The target is a bacterial tetratricopeptide repeat protein.

Target sequence: MPNGSRKNLDKKIKDCRQLVSSKKVISCLEALFLSTNDGLVAYELGHEFEKIGKTRDAVEYYERAETLFKQPIYKNMARAAINNLAIETLLAAKKKKGRR

Starting minibinder sequence: SGRLSMLELMEVVEEIGEALDEKPDASDEEILEVVEEVLEKHNLEDSSQAVVLRRNVKDIVEAYRASRLGELEEEEDQ

Predicted structure:
């Protein structure tokens, strides 16, 4: 029986995040998400894509995290991240329209 | 205002949840004091994540209790 405890998952996420480039971190976390289908990993992927400015990918992973999380507080965190990105996108669009 | 990773957020949720679980009869004012103390410790007072935490204290305690129950079940299975 696989030992899929939260502590093991936390360690695997931390190992991914220690890689030297964002591309490697994201690839590592994507493989982990494929093997676990865990909301925590999806949220971390959303966060990584947000940090590099890939907003569409970030939203997609945060939506998966919202669906996968069982506890309302973590679902609400994923939804809040999505909403914040939507606001930032709208503000960036208004700034572009209002400038040359 | 920066955002915490989910692992860091889970630490904050557990800190708040643990403190409040020790105070089952806490008033709304005492609950707010606990929440603000932990938020200040983590430099979260002005973040969008703090808004979610402040508004969802019952969910924080529920998540903490679920996490603690899962740890106890793992120890018993070993």
């Amino acid at each position: 029986m696989p030992n899929g405890s939260r502590k093991n998952l936390d360690k695997k996420i931390k190992d991914c995040r220690q890689l030297v480039s964002s591309k490697k971190v994201i690839s590592c976390l994507e493989a982990l998400f494929l093997s676990t289908n865990d909301g925590l990993v999806a949220y971390e992927l959303g966060h990584e894509f947000e940090k590099i400015g890939k907003t569409r990918d970030a939203v997609e992973y945060y939506e998966r995290a919202e669906t996968l999380f069982k506890q309302p507080i973590y679902k609400n965190m994923a939804r809040a991240a999505i909403n914040n990105l939507a606001i930032e996108t709208l503000l960036a669009a208004k700034k572009k329209k209002g400038r040359r | 205002s920066g955002r915490l990773s989910m692992l860091e957020l889970m630490e904050v949720v557990e800190e708040i949840g643990e403190a409040l679980d020790e105070k089952p009869d806490a008033s709304d004012e005492e609950i707010l004091e606990v929440v603000e103390e932990v938020l200040e410790k983590h430099n979260l007072e002005d973040s969008s994540q703090a808004v979610v935490l402040r508004r969802n204290v019952k969910d924080i305690v529920e998540a903490y209790r679920a996490s603690r129950l899962g740890e106890l079940e793992e120890e018993e299975d070993q």

Every structure here is predicted, and the binding outcomes are computed from those structures rather than measured.

What happens when E62Q is made in helix 4 of the starting binder?

Prediction: The modelled interface is essentially unchanged, so the starting design remains the incumbent, the best design so far. Binder E62 only grazes target Q71, whereas the neutral amide of Q62 forms a hydrogen bond with it. Meanwhile, binder N56 stops resting against target I73. The gain and the loss may offset each other.

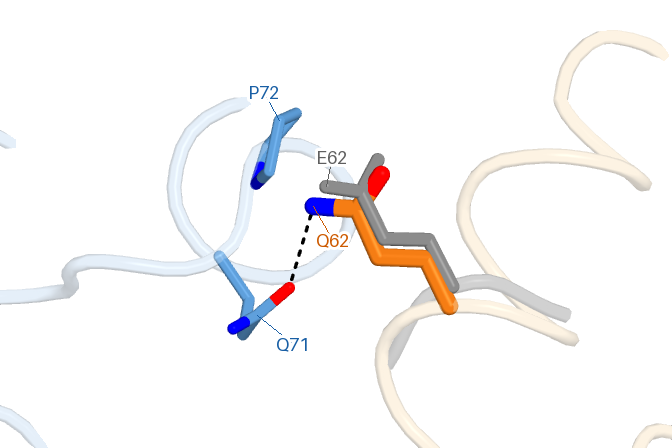
E62Q beside target Q71 and P72, with the old side chain in gray, the new one in orange and target residues in blue. Throughout, dashed lines are the polar contacts of just the one model drawn; a bond that most other predictions lack is treated as absent in the text.

How does the binder fare with E14F in helix 1 and V52I in helix 3?

Prediction: The pair is predicted to improve binding, and both edits pass into the new incumbent. E14F gives up a salt bridge with target R6, and the phenylalanine finds no lasting partner. Binder I52 lies against target N76 and M77 as valine did, with an extra carbon that may fit the methionine better. Elsewhere, binder R3 gains a backbone hydrogen bond to target H47 and contact with A81, while binder N56 loses its packing against target I73. Neither edit is tested alone, so the credit cannot be divided.

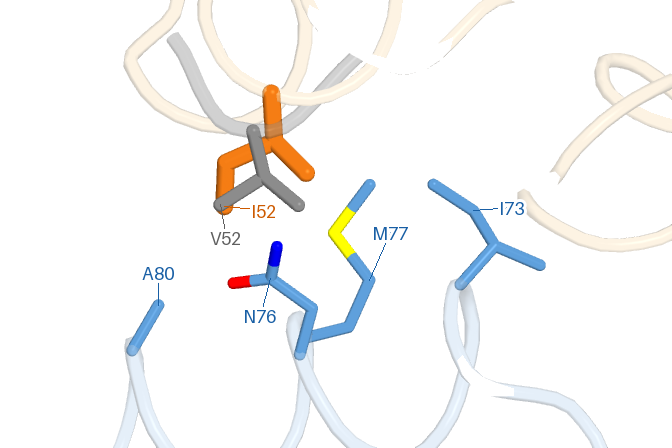
V52I with target I73, N76, M77 and A80.

What does L9H do in the binder's helix 1?

Prediction: The modelled interface deteriorates sharply, and the edit is dropped. Binder L9 sits against target M77, but with histidine there the binder cannot be placed reliably on the target. A flexible, nonpolar methionine probably pairs better with leucine than with a flat, polar ring.

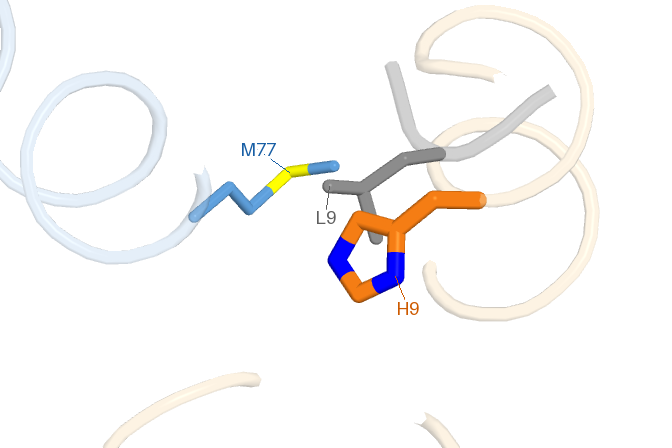
L9H next to target M77.

What if the binder's helix 4 takes both D59I and A63Q?

Prediction: These edits are predicted to impair binding severely, and neither is kept. In the incumbent, D59 meets target P72 and I73, and A63 nestles against target Q71 and Y74. The variant has no dependable bound arrangement. Glutamine may be too long for the space alanine occupies, or the β-branched isoleucine may strain the helix, but the trial cannot separate these possibilities.

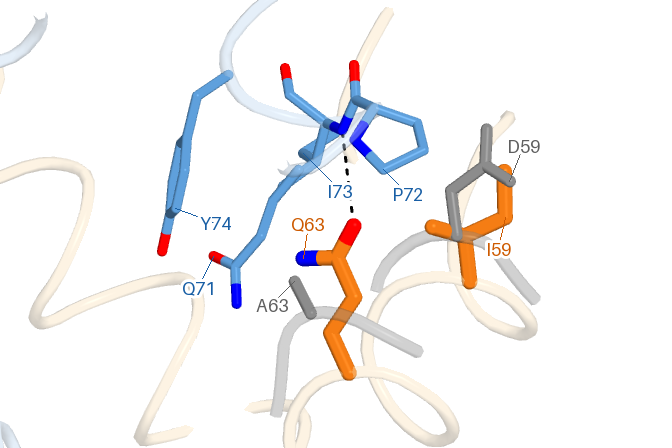
D59I and A63Q with target Q71, P72, I73 and Y74.

What comes of I52D and L53E, neighbours in the binder's helix 3?

Prediction: A large deterioration of the modelled interface follows, and the incumbent stays. Binder I52 and L53 both cover target M77, with I52 also reaching target N76. Once both are acidic, no convincing complex emerges. A likely reason is that carboxylates are costly to strip of water, and methionine offers no charge in return.

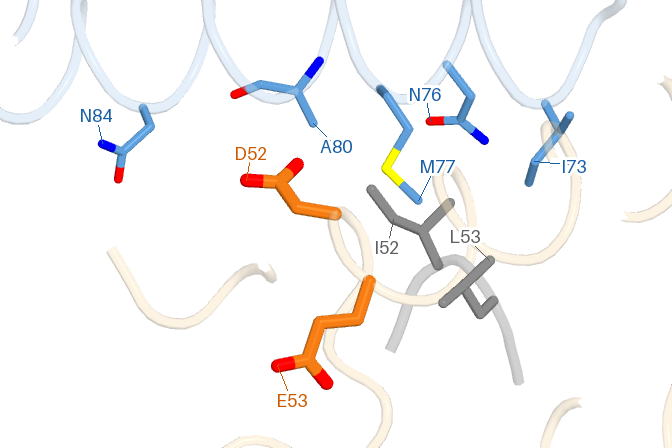
I52D and L53E laid onto the earlier design's pose, with target I73, N76, M77, A80 and N84.

How do L7V in helix 1 and D59P in helix 4 affect the binder?

Prediction: Together they are predicted to impair binding greatly, so both are discarded. Binder L7 fits among target D10, I13, K14 and L40 and makes a backbone hydrogen bond to E44, while binder D59 leans on target P72 and I73. The variant's position on the target is uncertain. Valine may be too short to fill the leucine's place, and proline, which lacks a backbone NH, may disturb helix 4.

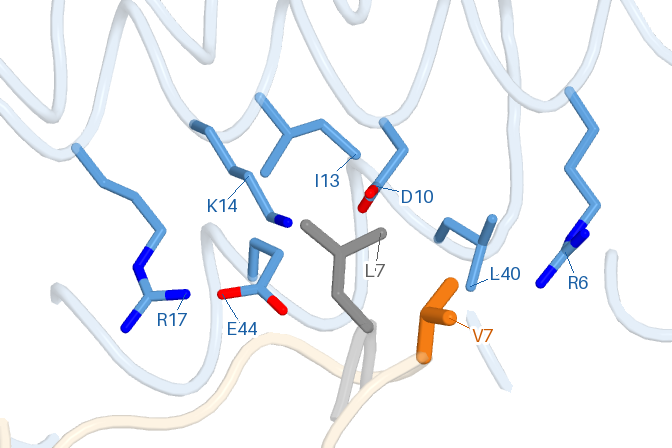
L7V among target R6, D10, I13, K14, R17, L40 and E44.

What is the effect of M6R alone, in the binder's helix 1?

Prediction: The modelled interface deteriorates drastically, and methionine is retained. Binder M6 lies in a pocket of target L40, Y43, F69 and Y74, with a backbone hydrogen bond to E44. The arginine variant finds no clear way to dock. Although arginine is also long and flexible, its charged tip is presumably ill suited to these largely aromatic surroundings.

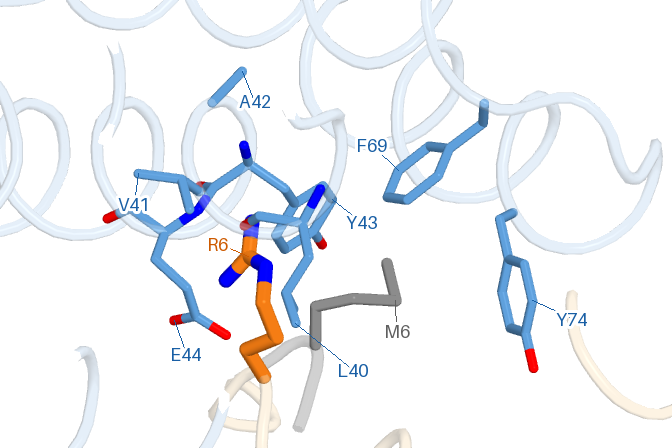
M6R laid onto the earlier design's pose, with target residues including L40, Y43, E44, F69 and Y74.

Where does the design stand with R3M in the binder's opening loop and L7T in helix 1?

Prediction: This combination is predicted to impair binding heavily and is set aside. The incumbent's R3 forms a salt bridge with target E50, makes a backbone hydrogen bond to H47 and rests on A81. No trustworthy placement shows what survives. Methionine cannot form the salt bridge, and threonine, shorter and more polar than leucine, probably serves target I13 and L40 poorly.

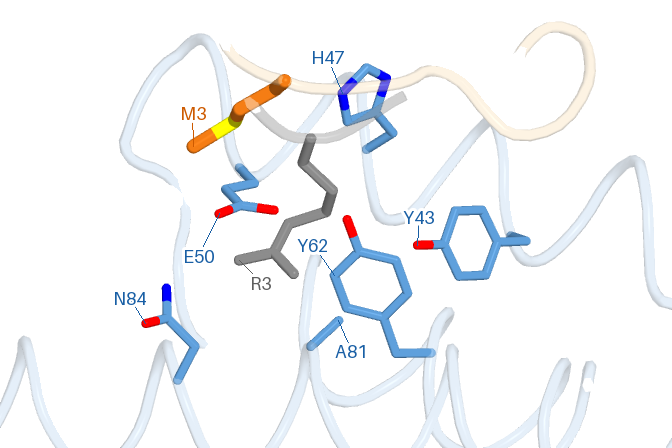
R3M laid onto the earlier design's pose, with target Y43, H47, E50, Y62, A81 and N84.

What follows when the binder receives M6I in helix 1 and L53R in helix 3?

Prediction: The modelled interface deteriorates by a wide margin, leaving the incumbent in place. Binder M6 had filled the target's aromatic pocket and binder L53 had lain on target M77, but the new contacts are too uncertain to read. Isoleucine is nonpolar yet branches close to the backbone, so it may not enter the pocket as methionine does. Arginine brings charge to a nonpolar contact. Either could be responsible.

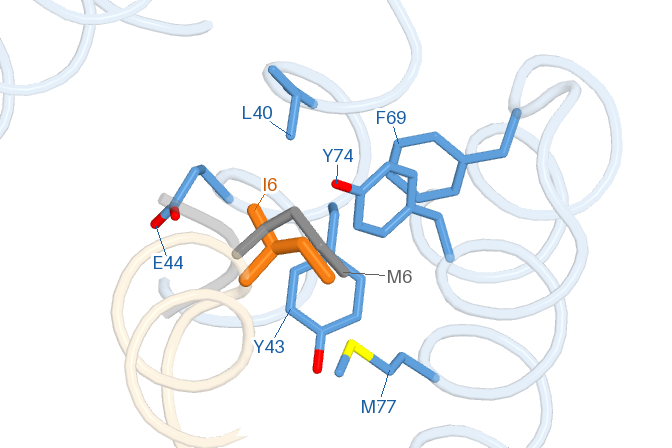
M6I with target L40, Y43, E44, F69, Y74 and M77.

How does the binder respond to Q49F in helix 3 with S67E in helix 4?

Prediction: The edits are predicted to impair binding, though less than in the preceding trial, and are not adopted. Binder F49 contacts target M77 just as Q49 did, and binder position 67 has no steady partner before or after. Binder M6 picks up contact with target M77, while binder R3 loses target A81. These small changes do not clearly explain the decline.

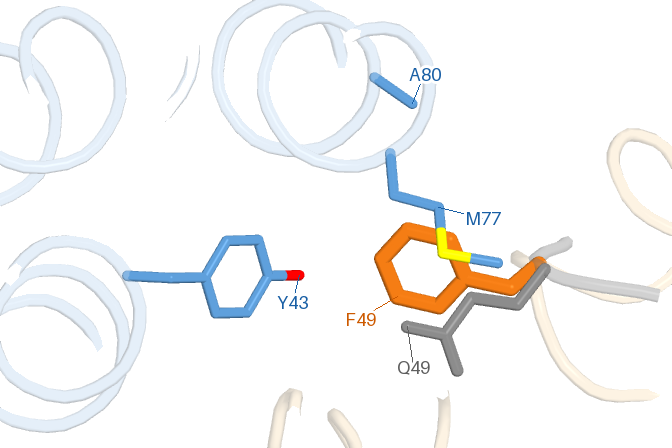
Q49F near target Y43, M77 and A80.

What about L4M in the binder's opening loop, together with L53W in helix 3?

Prediction: The modelled interface deteriorates steeply, and both edits are left behind. Binder M4 skims target Y43, as leucine did, and also H47. Binder W53 still lies against target M77. New packing even appears between binder R3 and target E50, and between binder L9 and target Y43. The contacts do not account for the outcome, although the bulky tryptophan may be hard to accommodate.

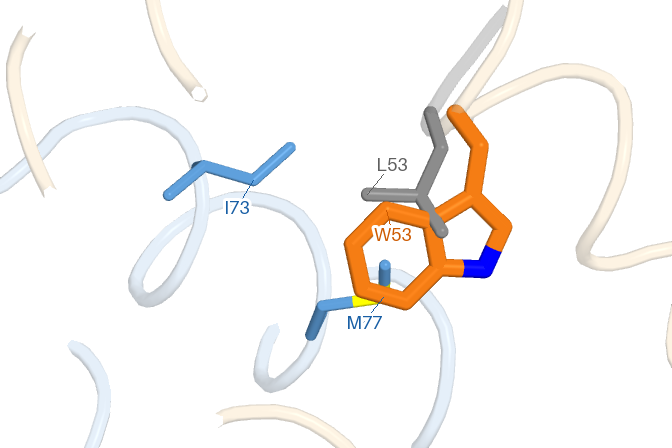
L53W beside target I73 and M77.

What results from pairing R3Q in the binder's opening loop with L7V in helix 1?

Prediction: The pairing is predicted to impair binding substantially, so the incumbent holds. Binder Q3 loses the salt bridge to target E50 and only brushes H47. Binder V7 keeps just a faint touch on target D10, in place of leucine's broad packing and backbone hydrogen bond. The binder shifts on the target, and its A63 comes away from target Y74. This is consistent with L7 acting as an anchor, though its edit is not isolated.

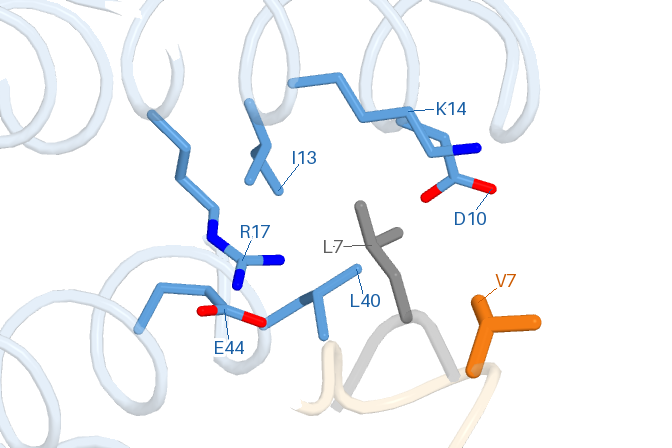
L7V with target D10, I13, K14, R17, L40 and E44.

What does E74D, late in the binder's helix 4, change?

Prediction: Predicted binding stays about level, and the edit is not carried forward. Binder E74 has no persistent target contact in the incumbent, and D74 merely grazes target N3. Shortening a peripheral side chain while preserving its charge apparently matters little here.

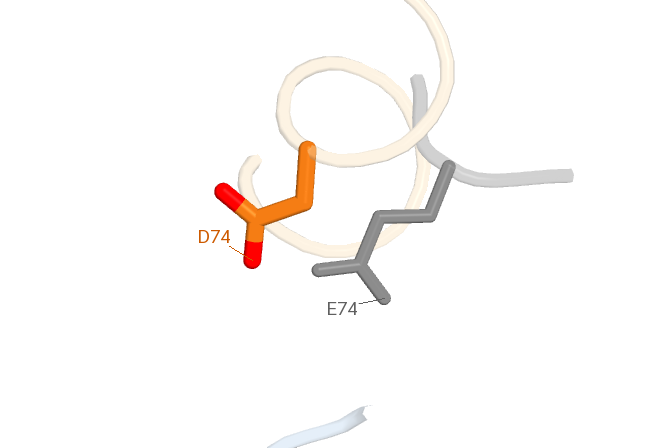
E74D with the old binder laid onto the new pose and no target residue close enough to be drawn.

How does R3N fare on its own in the binder's opening loop?

Prediction: The modelled interface holds roughly steady, and the incumbent keeps R3. Asparagine gives up the salt bridge to target E50, the backbone hydrogen bond to H47 and the packing on A81, leaving light touches on target H47 and N84. The arginine's contacts therefore seem dispensable. By inference, the L7 edits are the likelier cause of the declines in the trials that changed both positions.

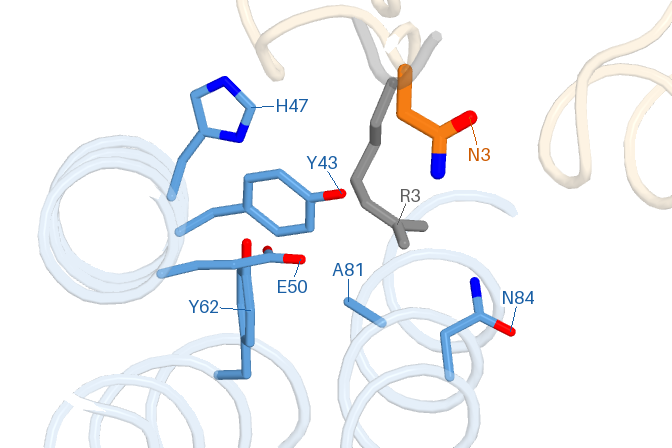
R3N with target Y43, H47, E50, Y62, A81 and N84.

And if the binder carries R3A in that loop along with L53Q in helix 3?

Prediction: These edits are predicted to impair binding profoundly, and neither survives. Binder R3 had reached target H47, E50 and A81, and binder L53 had covered target M77, but the variant settles into no reliable position. Since R3N is tolerated, suspicion falls on the polar glutamine replacing leucine, although alanine could also contribute.

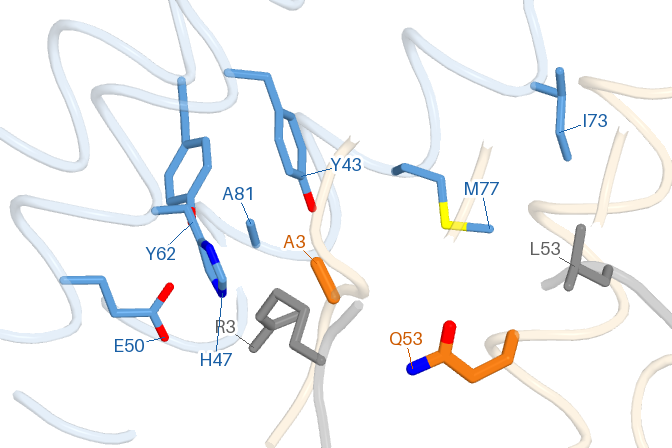
R3A and L53Q laid onto the earlier design's pose, with target residues including H47, E50, I73, M77 and A81.

What do S5N in the opening loop and D59L in helix 4 do for the binder?

Prediction: The modelled interface deteriorates severely, and the pair is rejected. Binder S5 lies lightly against target R17, E44 and H47, and binder D59 contacts target P72 and I73. How the variant would sit is unresolved. A small serine may suit the tight approach to helix 1. However, every trial that replaces D59 fares badly, always with a second edit, so the cause remains open.

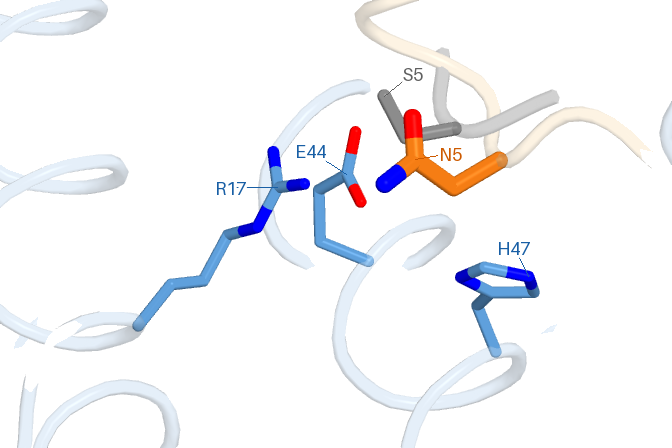
S5N laid onto the earlier design's pose, with target R17, E44 and H47.

What happens with N56I, in the loop between the binder's helices 3 and 4?

Prediction: This single edit is predicted to impair binding greatly, so asparagine stays. The incumbent's N56 makes only glancing contact with target I73 and N76, yet the isoleucine variant yields no credible complex. Such light contacts hardly explain the loss. Asparagine can adopt backbone angles that isoleucine resists, so it may help shape the turn between the helices.

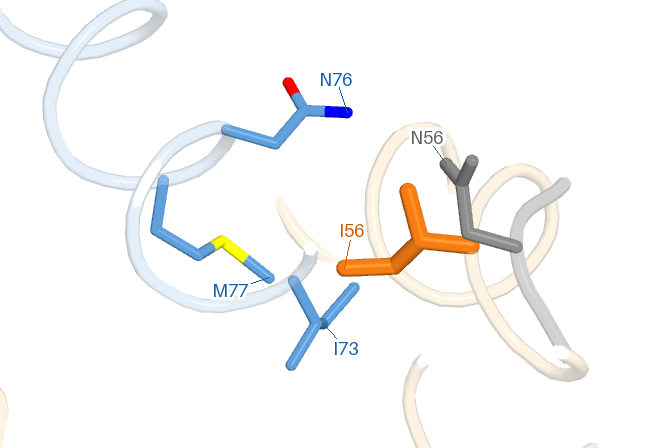
N56I laid onto the earlier design's pose, with target I73, N76 and M77.

What is the outcome of Q49E in the binder's helix 3?

Prediction: The modelled interface improves, and the variant becomes the incumbent. Binder E49 rests on target M77 as the similarly shaped glutamine did. The gains appear elsewhere: binder R3 now packs against target H47 and E50, and binder E74 against target S5. The new charge forms no salt bridge with the target, so its benefit may be indirect, perhaps through a small adjustment in how the binder sits.

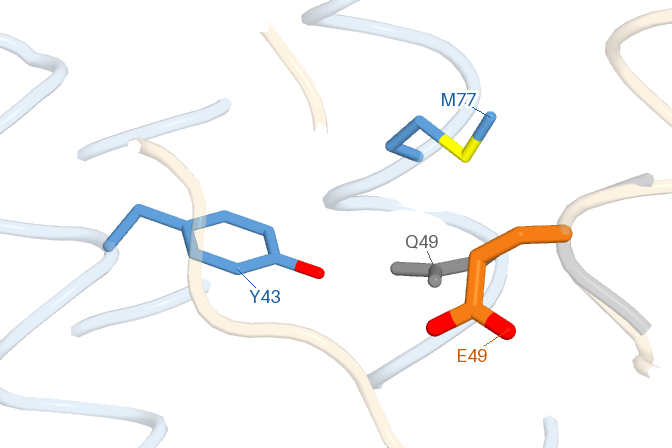
Q49E beside target Y43 and M77.

Which design comes out best overall?

It is the starting binder with E14F, V52I and Q49E, which together are predicted to improve binding greatly. Its interface is modelled with confidence and includes hydrogen bonds from binder S5 to target R17 and from binder E74 to target S5.

Final sequence: SGRLSMLELMEVVFEIGEALDEKPDASDEEILEVVEEVLEKHNLEDSSEAVILRRNVKDIVEAYRASRLGELEEEEDQ

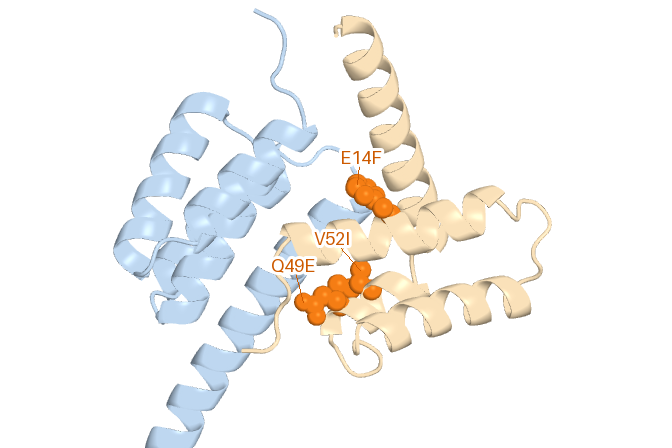
The whole final complex, with the target in pale blue, the binder in pale orange and side chains that differ from the start as orange spheres.

What does this target want from a binder?

The predictions favor well-fitted nonpolar side chains along binder helix 1: methionine at position 6 for the pocket of target L40, Y43, F69 and Y74, and leucine at 7 beside target I13 and L40, both with backbone hydrogen bonds to target E44. Binder M10 and V13, never edited, add cover over target Y74. Around target M77, they favor leucines at binder positions 9 and 53 and glutamate at 49. Isoleucine at 52 is supported only jointly with F14.

Near target residues Q71 to Y74, the favored design retains binder D59, I60 and a small A63, with N56 in the preceding loop. Binder positions 3, 62 and 74 each tolerate the polar replacement tried.

The clearest things to avoid are M6R, L9H and N56I, each predicted to impair binding severely on its own. Paired edits also argue, less directly, against shortening L7, replacing D59, or making position 53 polar, charged or much bulkier.